# Fitting a nanobody to the surface of a deazaflavin-dependent nitroreductase

The surface this nanobody covers is made of short strands, glycine-containing loops and the tip of a helix, so it offers exposed backbone as well as side chains. It belongs to our target, a deazaflavin-dependent nitroreductase family protein from Actinomycetes.

Target sequence: MPIPHFVTGFNKRYTNRALVHLAGRGPFVELEHVGRRTGAVYRVPLVALRHGERVTIALTYGPNVDWLKNLRAAGGGRMHLGTRLLQLGPPRRLPTADGLQRMPRVARPILPLTGTTDFIELDIRSEAPFAGW

Starting nanobody: QVQLVETGGGLVQAGGSLRLSCAASGNISSIKVFGWFRQAPGKQRELVAAILDETIINYADSVKGRFTISRDNTKGSVYLQMNSLKPEDTAVYYCAAEDRRRKNNKYDYWGRGTQVTVSS

The two are predicted to dock like this:
Amino acid sequence: MPIPHFVTGFNKRYTNRALVHLAGRGPFVELEHVGRRTGAVYRVPLVALRHGERVTIALTYGPNVDWLKNLRAAGGGRMHLGTRLLQLGPPRRLPTADGLQRMPRVARPILPLTGTTDFIELDIRSEAPFAGW
Amino acid sequence: QVQLVETGGGLVQAGGSLRLSCAASGNISSIKVFGWFRQAPGKQRELVAAILDETIINYADSVKGRFTISRDNTKGSVYLQMNSLKPEDTAVYYCAAEDRRRKNNKYDYWGRGTQVTVSS
């Protein structure tokens, strides 16, 4: 019995709308990145989790997205996570199993159902209290 | 209100070096990113380098390894050290800044530019 593809796309759309209301709390973060061609600053809401001096991001739209290319070109970016502003180094790819283990327990079965298999990790170079961008 | 003034342009032989300076004045605490852009005759303005902080720096591929952008937050200055200059680097160089308070994802403030000419 085949799994319907439209359920996966449906879930991604509703998940993004719910995440907007939770920005800055729990796993919901805002990533700031510098455009590799424009030089301008962009911000994108994401799900990310901190473990020690590292942050893990699930690539819910796959690995071929502009913000990831911008992070690689600039050698990092900044992240608003909880009450902190983090300075991040360049991204590294994680094996799918390692990425899933770093996610909250409730997200682990949901992410594969949405087709999310790609994860990255970034080192935290420094941090300060978040007082606005 | 931010004002940007470039200095340090001029004529230099290929292989030489120049250091461009950009003095920012006004409400400089509102600036989130500085950039250097250049425009050669008959060409579109292009990004040379952008600096958000000491470690988040983006360079155009054509200048990587030769140019270095830096900023001095205490003086409100931004610099572009240009080494190993080529005739292809000949352009008017502009300092620009993006205001953190604007939601337009573009550079809001621009200097008048400084001419850099690299002779062969």

Residues are numbered sequentially along each chain, without an antibody numbering scheme. Every structure and binding effect here comes from computation, not from measurement. Each mutant is compared with the baseline, the best design up to that point.

## CDR3 along a target strand

Should phenylalanine in place of Tyr107 count as a gain in binding? The binder's tyrosine rests against the target's Gly39 and Ala40 and hydrogen-bonds to the backbone of Gly39.

No, predicted binding drops sharply, and the mutant has no reliable docked position. Phenylalanine keeps the ring and lacks only the hydroxyl, which suggests that this group anchors CDR3 to the target's backbone. Tyr107 stays.

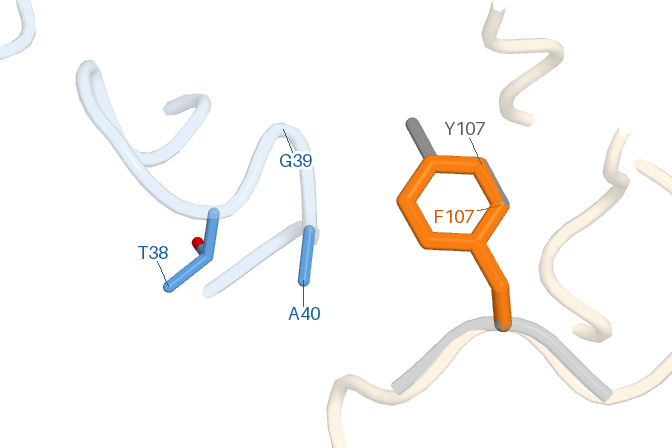
Phenylalanine in place of Tyr107, laid onto the baseline's pose near the target's Thr38, Gly39 and Ala40, with the old side chain gray, the new one orange and target residues blue. Here and below, any dashes link polar atoms that lie close in one sampled model; some don't hold up in repeat predictions, and the text doesn't count them.

With arginine in place of Asn105, does the nanobody retain, exceed or fall short of the baseline's binding? The asparagine hydrogen-bonds to the backbone of the target's Val41 and leans on Tyr42.

It falls far short in the prediction, with no clear placement on the target. A long, charged arginine probably cannot reproduce the close fit of a short amide against the strand. Asn105 is kept.

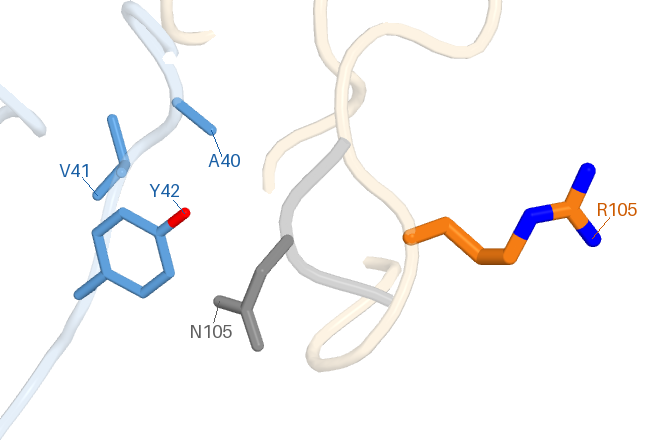
Arginine in place of Asn105, overlaid on the baseline's pose beside the target's Ala40, Val41 and Tyr42.

## CDR2 and the target's glycines

Could tyrosine in place of Ala50 boost affinity? The binder's alanine sets its methyl group against the target's Gly39.

No, predicted affinity falls steeply, and the modelled complex is uncertain. Glycine lets a partner come right up to the backbone, likely leaving no room for an aromatic ring. The alanine remains.

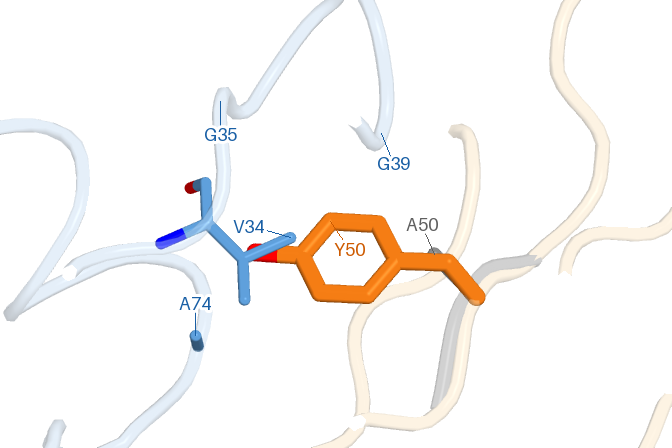
Tyrosine in place of Ala50, laid onto the baseline's pose with the target's Val34, Gly35, Gly39 and Ala74.

What do isoleucine in place of Thr55 and glutamine in place of Ile56 do to binding? The threonine only grazes the target's Ala74, Gly75, Gln87 and Arg125, while Ile56 lies on Gly76 and Gly77.

Together they greatly weaken predicted binding, and no trustworthy pose emerges. Glutamine may be too polar for that contact, or isoleucine may suit the edge of the interface poorly. The two effects cannot be separated, and neither edit is adopted.

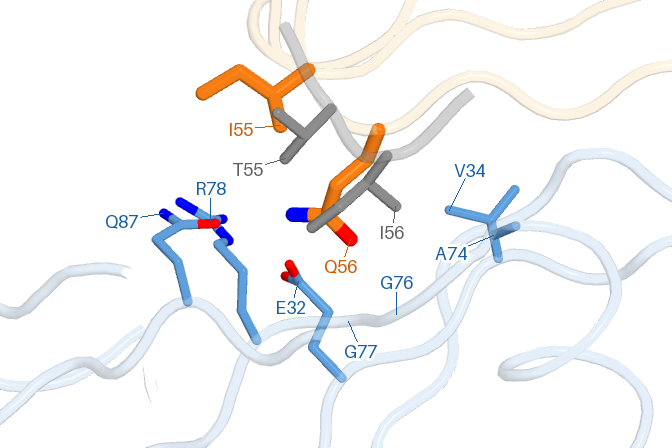
Isoleucine in place of Thr55 and glutamine in place of Ile56, near target residues including Ala74, Gly76, Gly77 and Gln87.

Should valine in place of Asn58 be considered a gain in binding? The binder's asparagine hydrogen-bonds to the backbone of the target's Gly35 and Arg36, and also nestles against Arg36.

Yes, the predicted gain is large. Val58 gives up those hydrogen bonds but fits against the target's Val34, Arg36 and Ala74. Elsewhere, the binder's Leu47 picks up the target's Thr38, while its Glu98 slips off Ala40. Burying an amide means stripping away its water, so a compact hydrophobic group may be the better bargain between a valine and an alanine. This mutant becomes the baseline.

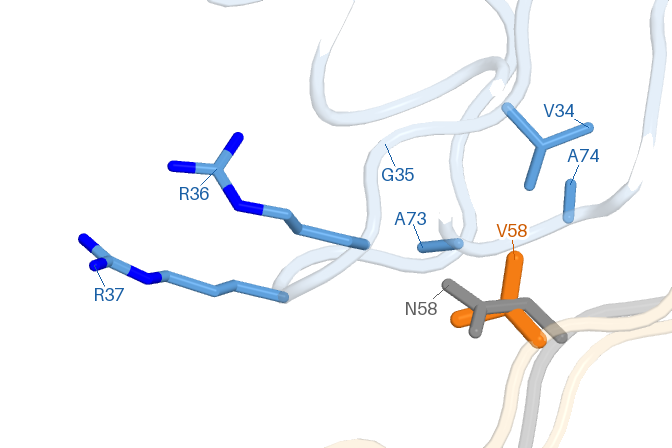
Valine in place of Asn58, among target residues including Val34, Gly35, Arg36 and Ala74.

## CDR3 and the region around Gly39

Does serine in place of Asn104 match, beat or trail the baseline? This binder asparagine has no lasting contact with the target.

It roughly matches it in predicted binding. Serine makes no steady contact either, and although the binder's Leu52 loses touch with the target's Arg78, the overall effect is negligible. Exchanging small polar residues away from the contact surface seems to matter little, and the baseline keeps Asn104.

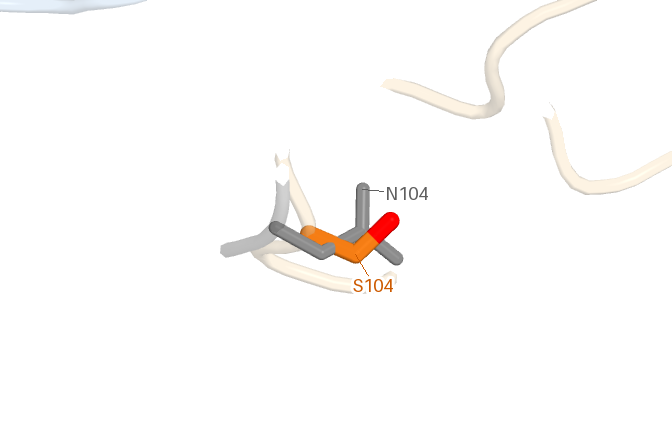
Serine in place of Asn104, with no target residue near enough to be drawn.

Could threonine in place of Val33, together with isoleucine in place of Tyr107, raise affinity? The binder's Val33 touches the target's Val41, and Tyr107 still bonds to the Gly39 backbone while covering Gly39 and Ala40.

No, the pair is expected to reduce binding severely, and its position on the target is unresolved. Isoleucine cannot supply the tyrosine's hydrogen bond, and threonine brings a hydroxyl into a greasy contact. Either could contribute, and both are dropped.

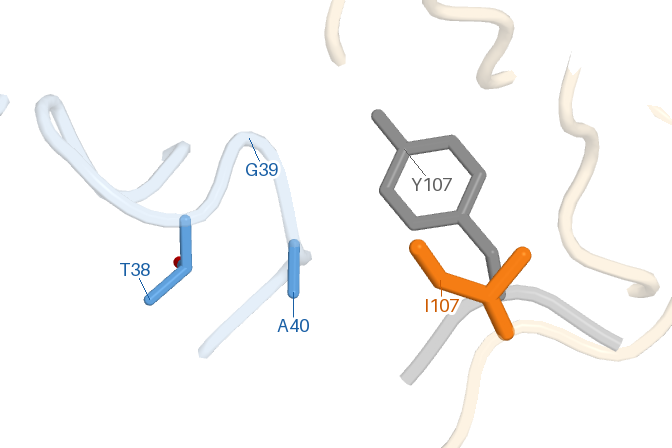
Isoleucine in place of Tyr107, superimposed on the baseline's pose by the target's Thr38, Gly39 and Ala40.

What does threonine in place of Tyr107 do to binding? Here the tyrosine, with its contacts to the target's Gly39 and Ala40, is the only residue changed.

Computed binding weakens greatly, with no dependable pose. Threonine has a hydroxyl but holds it close to its own backbone. Taken with the phenylalanine result, this suggests the site needs both the hydroxyl and the reach of the ring. The tyrosine stays.

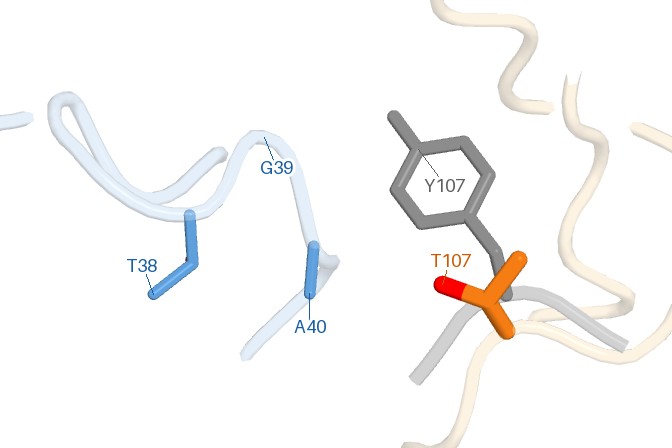
Threonine in place of Tyr107, laid onto the baseline's pose next to the target's Thr38, Gly39 and Ala40.

Is leucine in place of Ala50 a gain-of-binding edit? The binder's alanine still sits directly on the target's Gly39.

No, it loses a great deal of predicted binding and yields no convincing complex. Leucine is smaller and more flexible than tyrosine, yet it too appears to overfill this gap. Ala50 is retained.

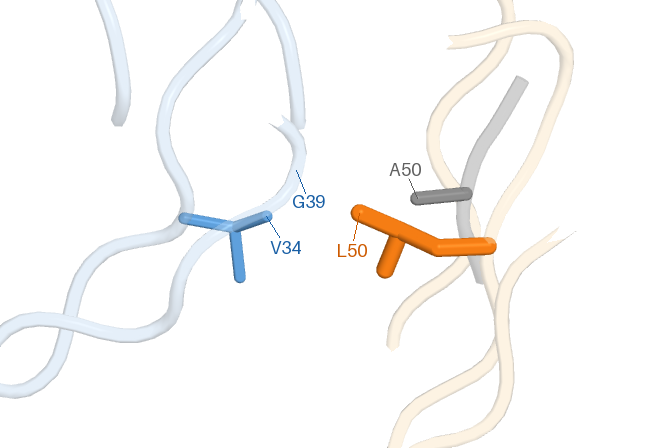
Leucine in place of Ala50, with the target's Val34 and Gly39.

## The Gln87 side and the neighbouring loops

With leucine in place of Ile56, does binding hold, rise or fall? In the current baseline, the isoleucine contacts the target's Gly77 and Arg78.

Predicted binding holds about level. Leu56 settles on Gly76 and Gly77, and the binder's Asp53 gains a salt bridge to the target's Arg78 without a net benefit. A hydrophobic side chain of the same size apparently does the same job, so the baseline is unchanged.

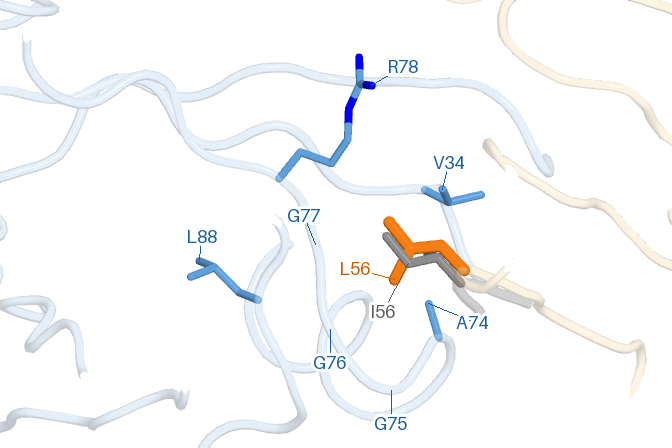
Leucine in place of Ile56, near target residues including Gly76, Gly77 and Arg78.

Could threonine in place of Asp53 and glutamine in place of Glu98 boost affinity? The aspartate, which began with a hydrogen bond to the target's Gln87, now only brushes it. The glutamate hydrogen-bonds to the backbone of the target's Val41.

Yes, predicted binding improves. Thr53 both hydrogen-bonds to Gln87 and rests against it, while Gln98 keeps the Val41 bond and restores contact with Ala40. Neutral polar groups may be easier to bury against these uncharged partners than carboxylates are, though neither edit can take the credit alone. Both join Val58 in the new baseline.

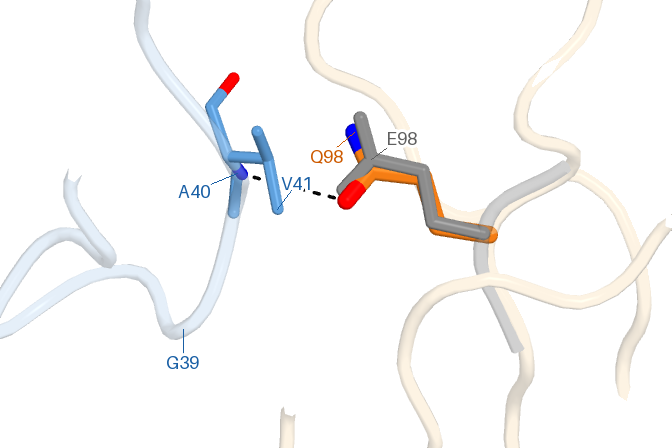
Glutamine in place of Glu98, alongside the target's Gly39, Ala40 and Val41.

What happens to binding with asparagine in place of Lys32 and glutamate in place of Ile57? The lysine lies against the target's Val41, close to the like-charged Arg43. Ile57 makes a backbone-to-backbone hydrogen bond with the target's Ala74.

Binding is predicted to weaken. Asn32 hardly reaches Val41 or Arg43, while Glu57 preserves the backbone bond. Losing the lysine's packing may outweigh any relief from repulsion, but the new negative charge could also be responsible. Neither edit is carried forward.

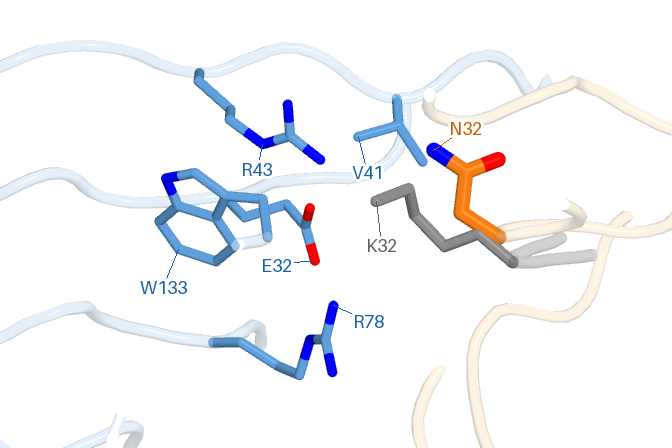
Asparagine in place of Lys32, with target residues including Val41 and Arg43.

Should valine in place of Ile56 count as a gain? The binder's isoleucine now spans the target's Gly76, Gly77 and Gln87.

No, modelled binding declines. Val56 keeps the glycine contacts but no longer reaches Gln87. Since leucine was tolerated in an earlier baseline, side-chain size seems to matter more here than the branching pattern. Ile56 stays.

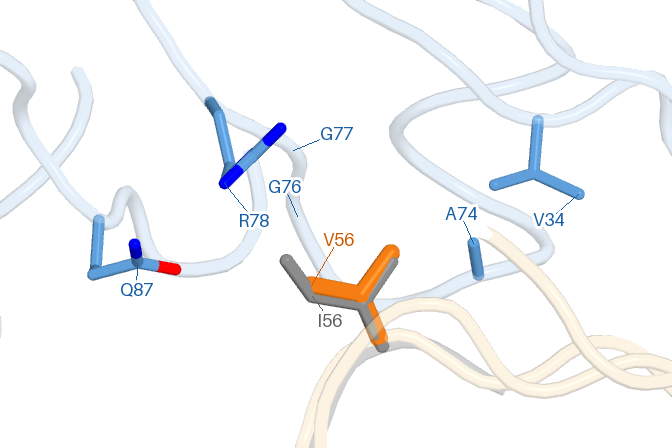
Valine in place of Ile56, near target residues including Gly76, Gly77 and Gln87.

Does a mutant with tyrosine in place of Ile56 and methionine in place of Tyr107 retain, exceed or fall short of the baseline? Ile56 covers the target's Gly76, Gly77 and Gln87, and Tyr107 touches and hydrogen-bonds to Gly39.

Its predicted binding falls far short. Tyr56 hydrogen-bonds to the backbone of the target's Glu32 and Val34 and contacts His33, Val34, Ala74, Gly77 and Arg78, while the binder's Asn105 gains a backbone hydrogen bond with Tyr42. However, Met107 touches Gly39 without bonding to it. The binder's Leu47, Leu52 and Ile57 also lose their respective contacts with the target's Thr38, Val34 and Ala74.

The new ring may push CDR2 out of place just as CDR3 loses its anchor, though the blame cannot be divided. Both edits are set aside.

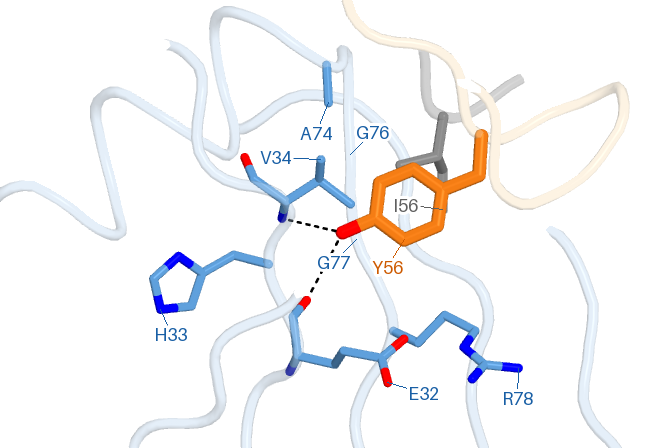
Tyrosine in place of Ile56, among target residues including Glu32, His33, Val34, Ala74, Gly77 and Arg78.

Could leucine in place of Ala50, combined with phenylalanine in place of Leu52, boost affinity? The alanine meets the target's Gly39, and Leu52 lies against Val34 and Arg78.

No, predicted affinity drops heavily, with no well-defined pose. Leu50 alone had a similar effect earlier, so crowding at Gly39 may be explanation enough, and the effect of Phe52 remains unknown. The baseline stands.

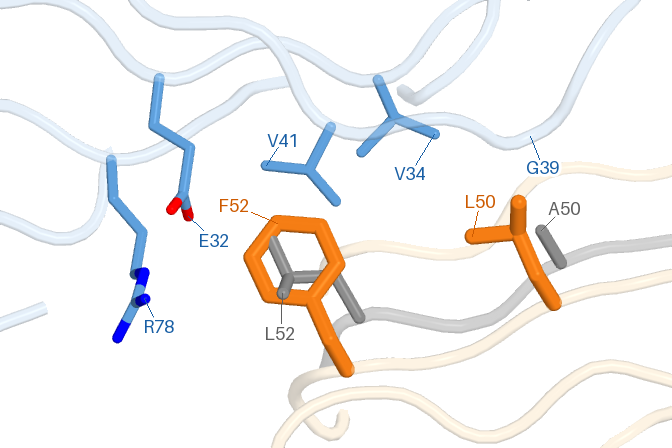
Leucine in place of Ala50 and phenylalanine in place of Leu52, with target residues including Val34, Gly39 and Arg78.

## The whole interface

The best design carries threonine in place of Asp53, valine in place of Asn58 and glutamine in place of Glu98. Its modelled interface is confident, and its predicted binding is far better than the starting nanobody's.

Final nanobody: QVQLVETGGGLVQAGGSLRLSCAASGNISSIKVFGWFRQAPGKQRELVAAILTETIIVYADSVKGRFTISRDNTKGSVYLQMNSLKPEDTAVYYCAAQDRRRKNNKYDYWGRGTQVTVSS

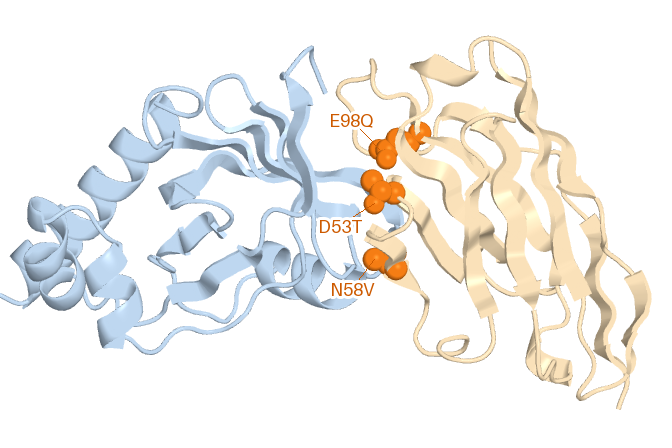
The final complex, with the target pale blue, the binder pale orange and the side chains that differ from the start as orange spheres.

Along the target's stretch from Gly39 to Tyr42, the predictions favor a close fit with hydrogen bonds to the backbone. That means a tiny Ala50 and the full tyrosine at binder position 107 against Gly39, with the amides of Gln98 and Asn105 farther along. The binder's Lys32 and Val33 cover the target's Val41, although neither was edited alone.

Around the target's Val34, Ala74, Gly76 and Gly77, the predictions favor modest hydrophobic side chains: valine at binder position 58 and one the size of isoleucine or leucine at 56, with Leu52 alongside. The target's Gln87 accepts hydrogen bonds from the neutral Thr53 and Thr55.

The predictions argue against bulk at position 50, arginine at 105, shortening Ile56 and replacing Tyr107. They also caution against adding contacts in one place at the expense of the fit elsewhere.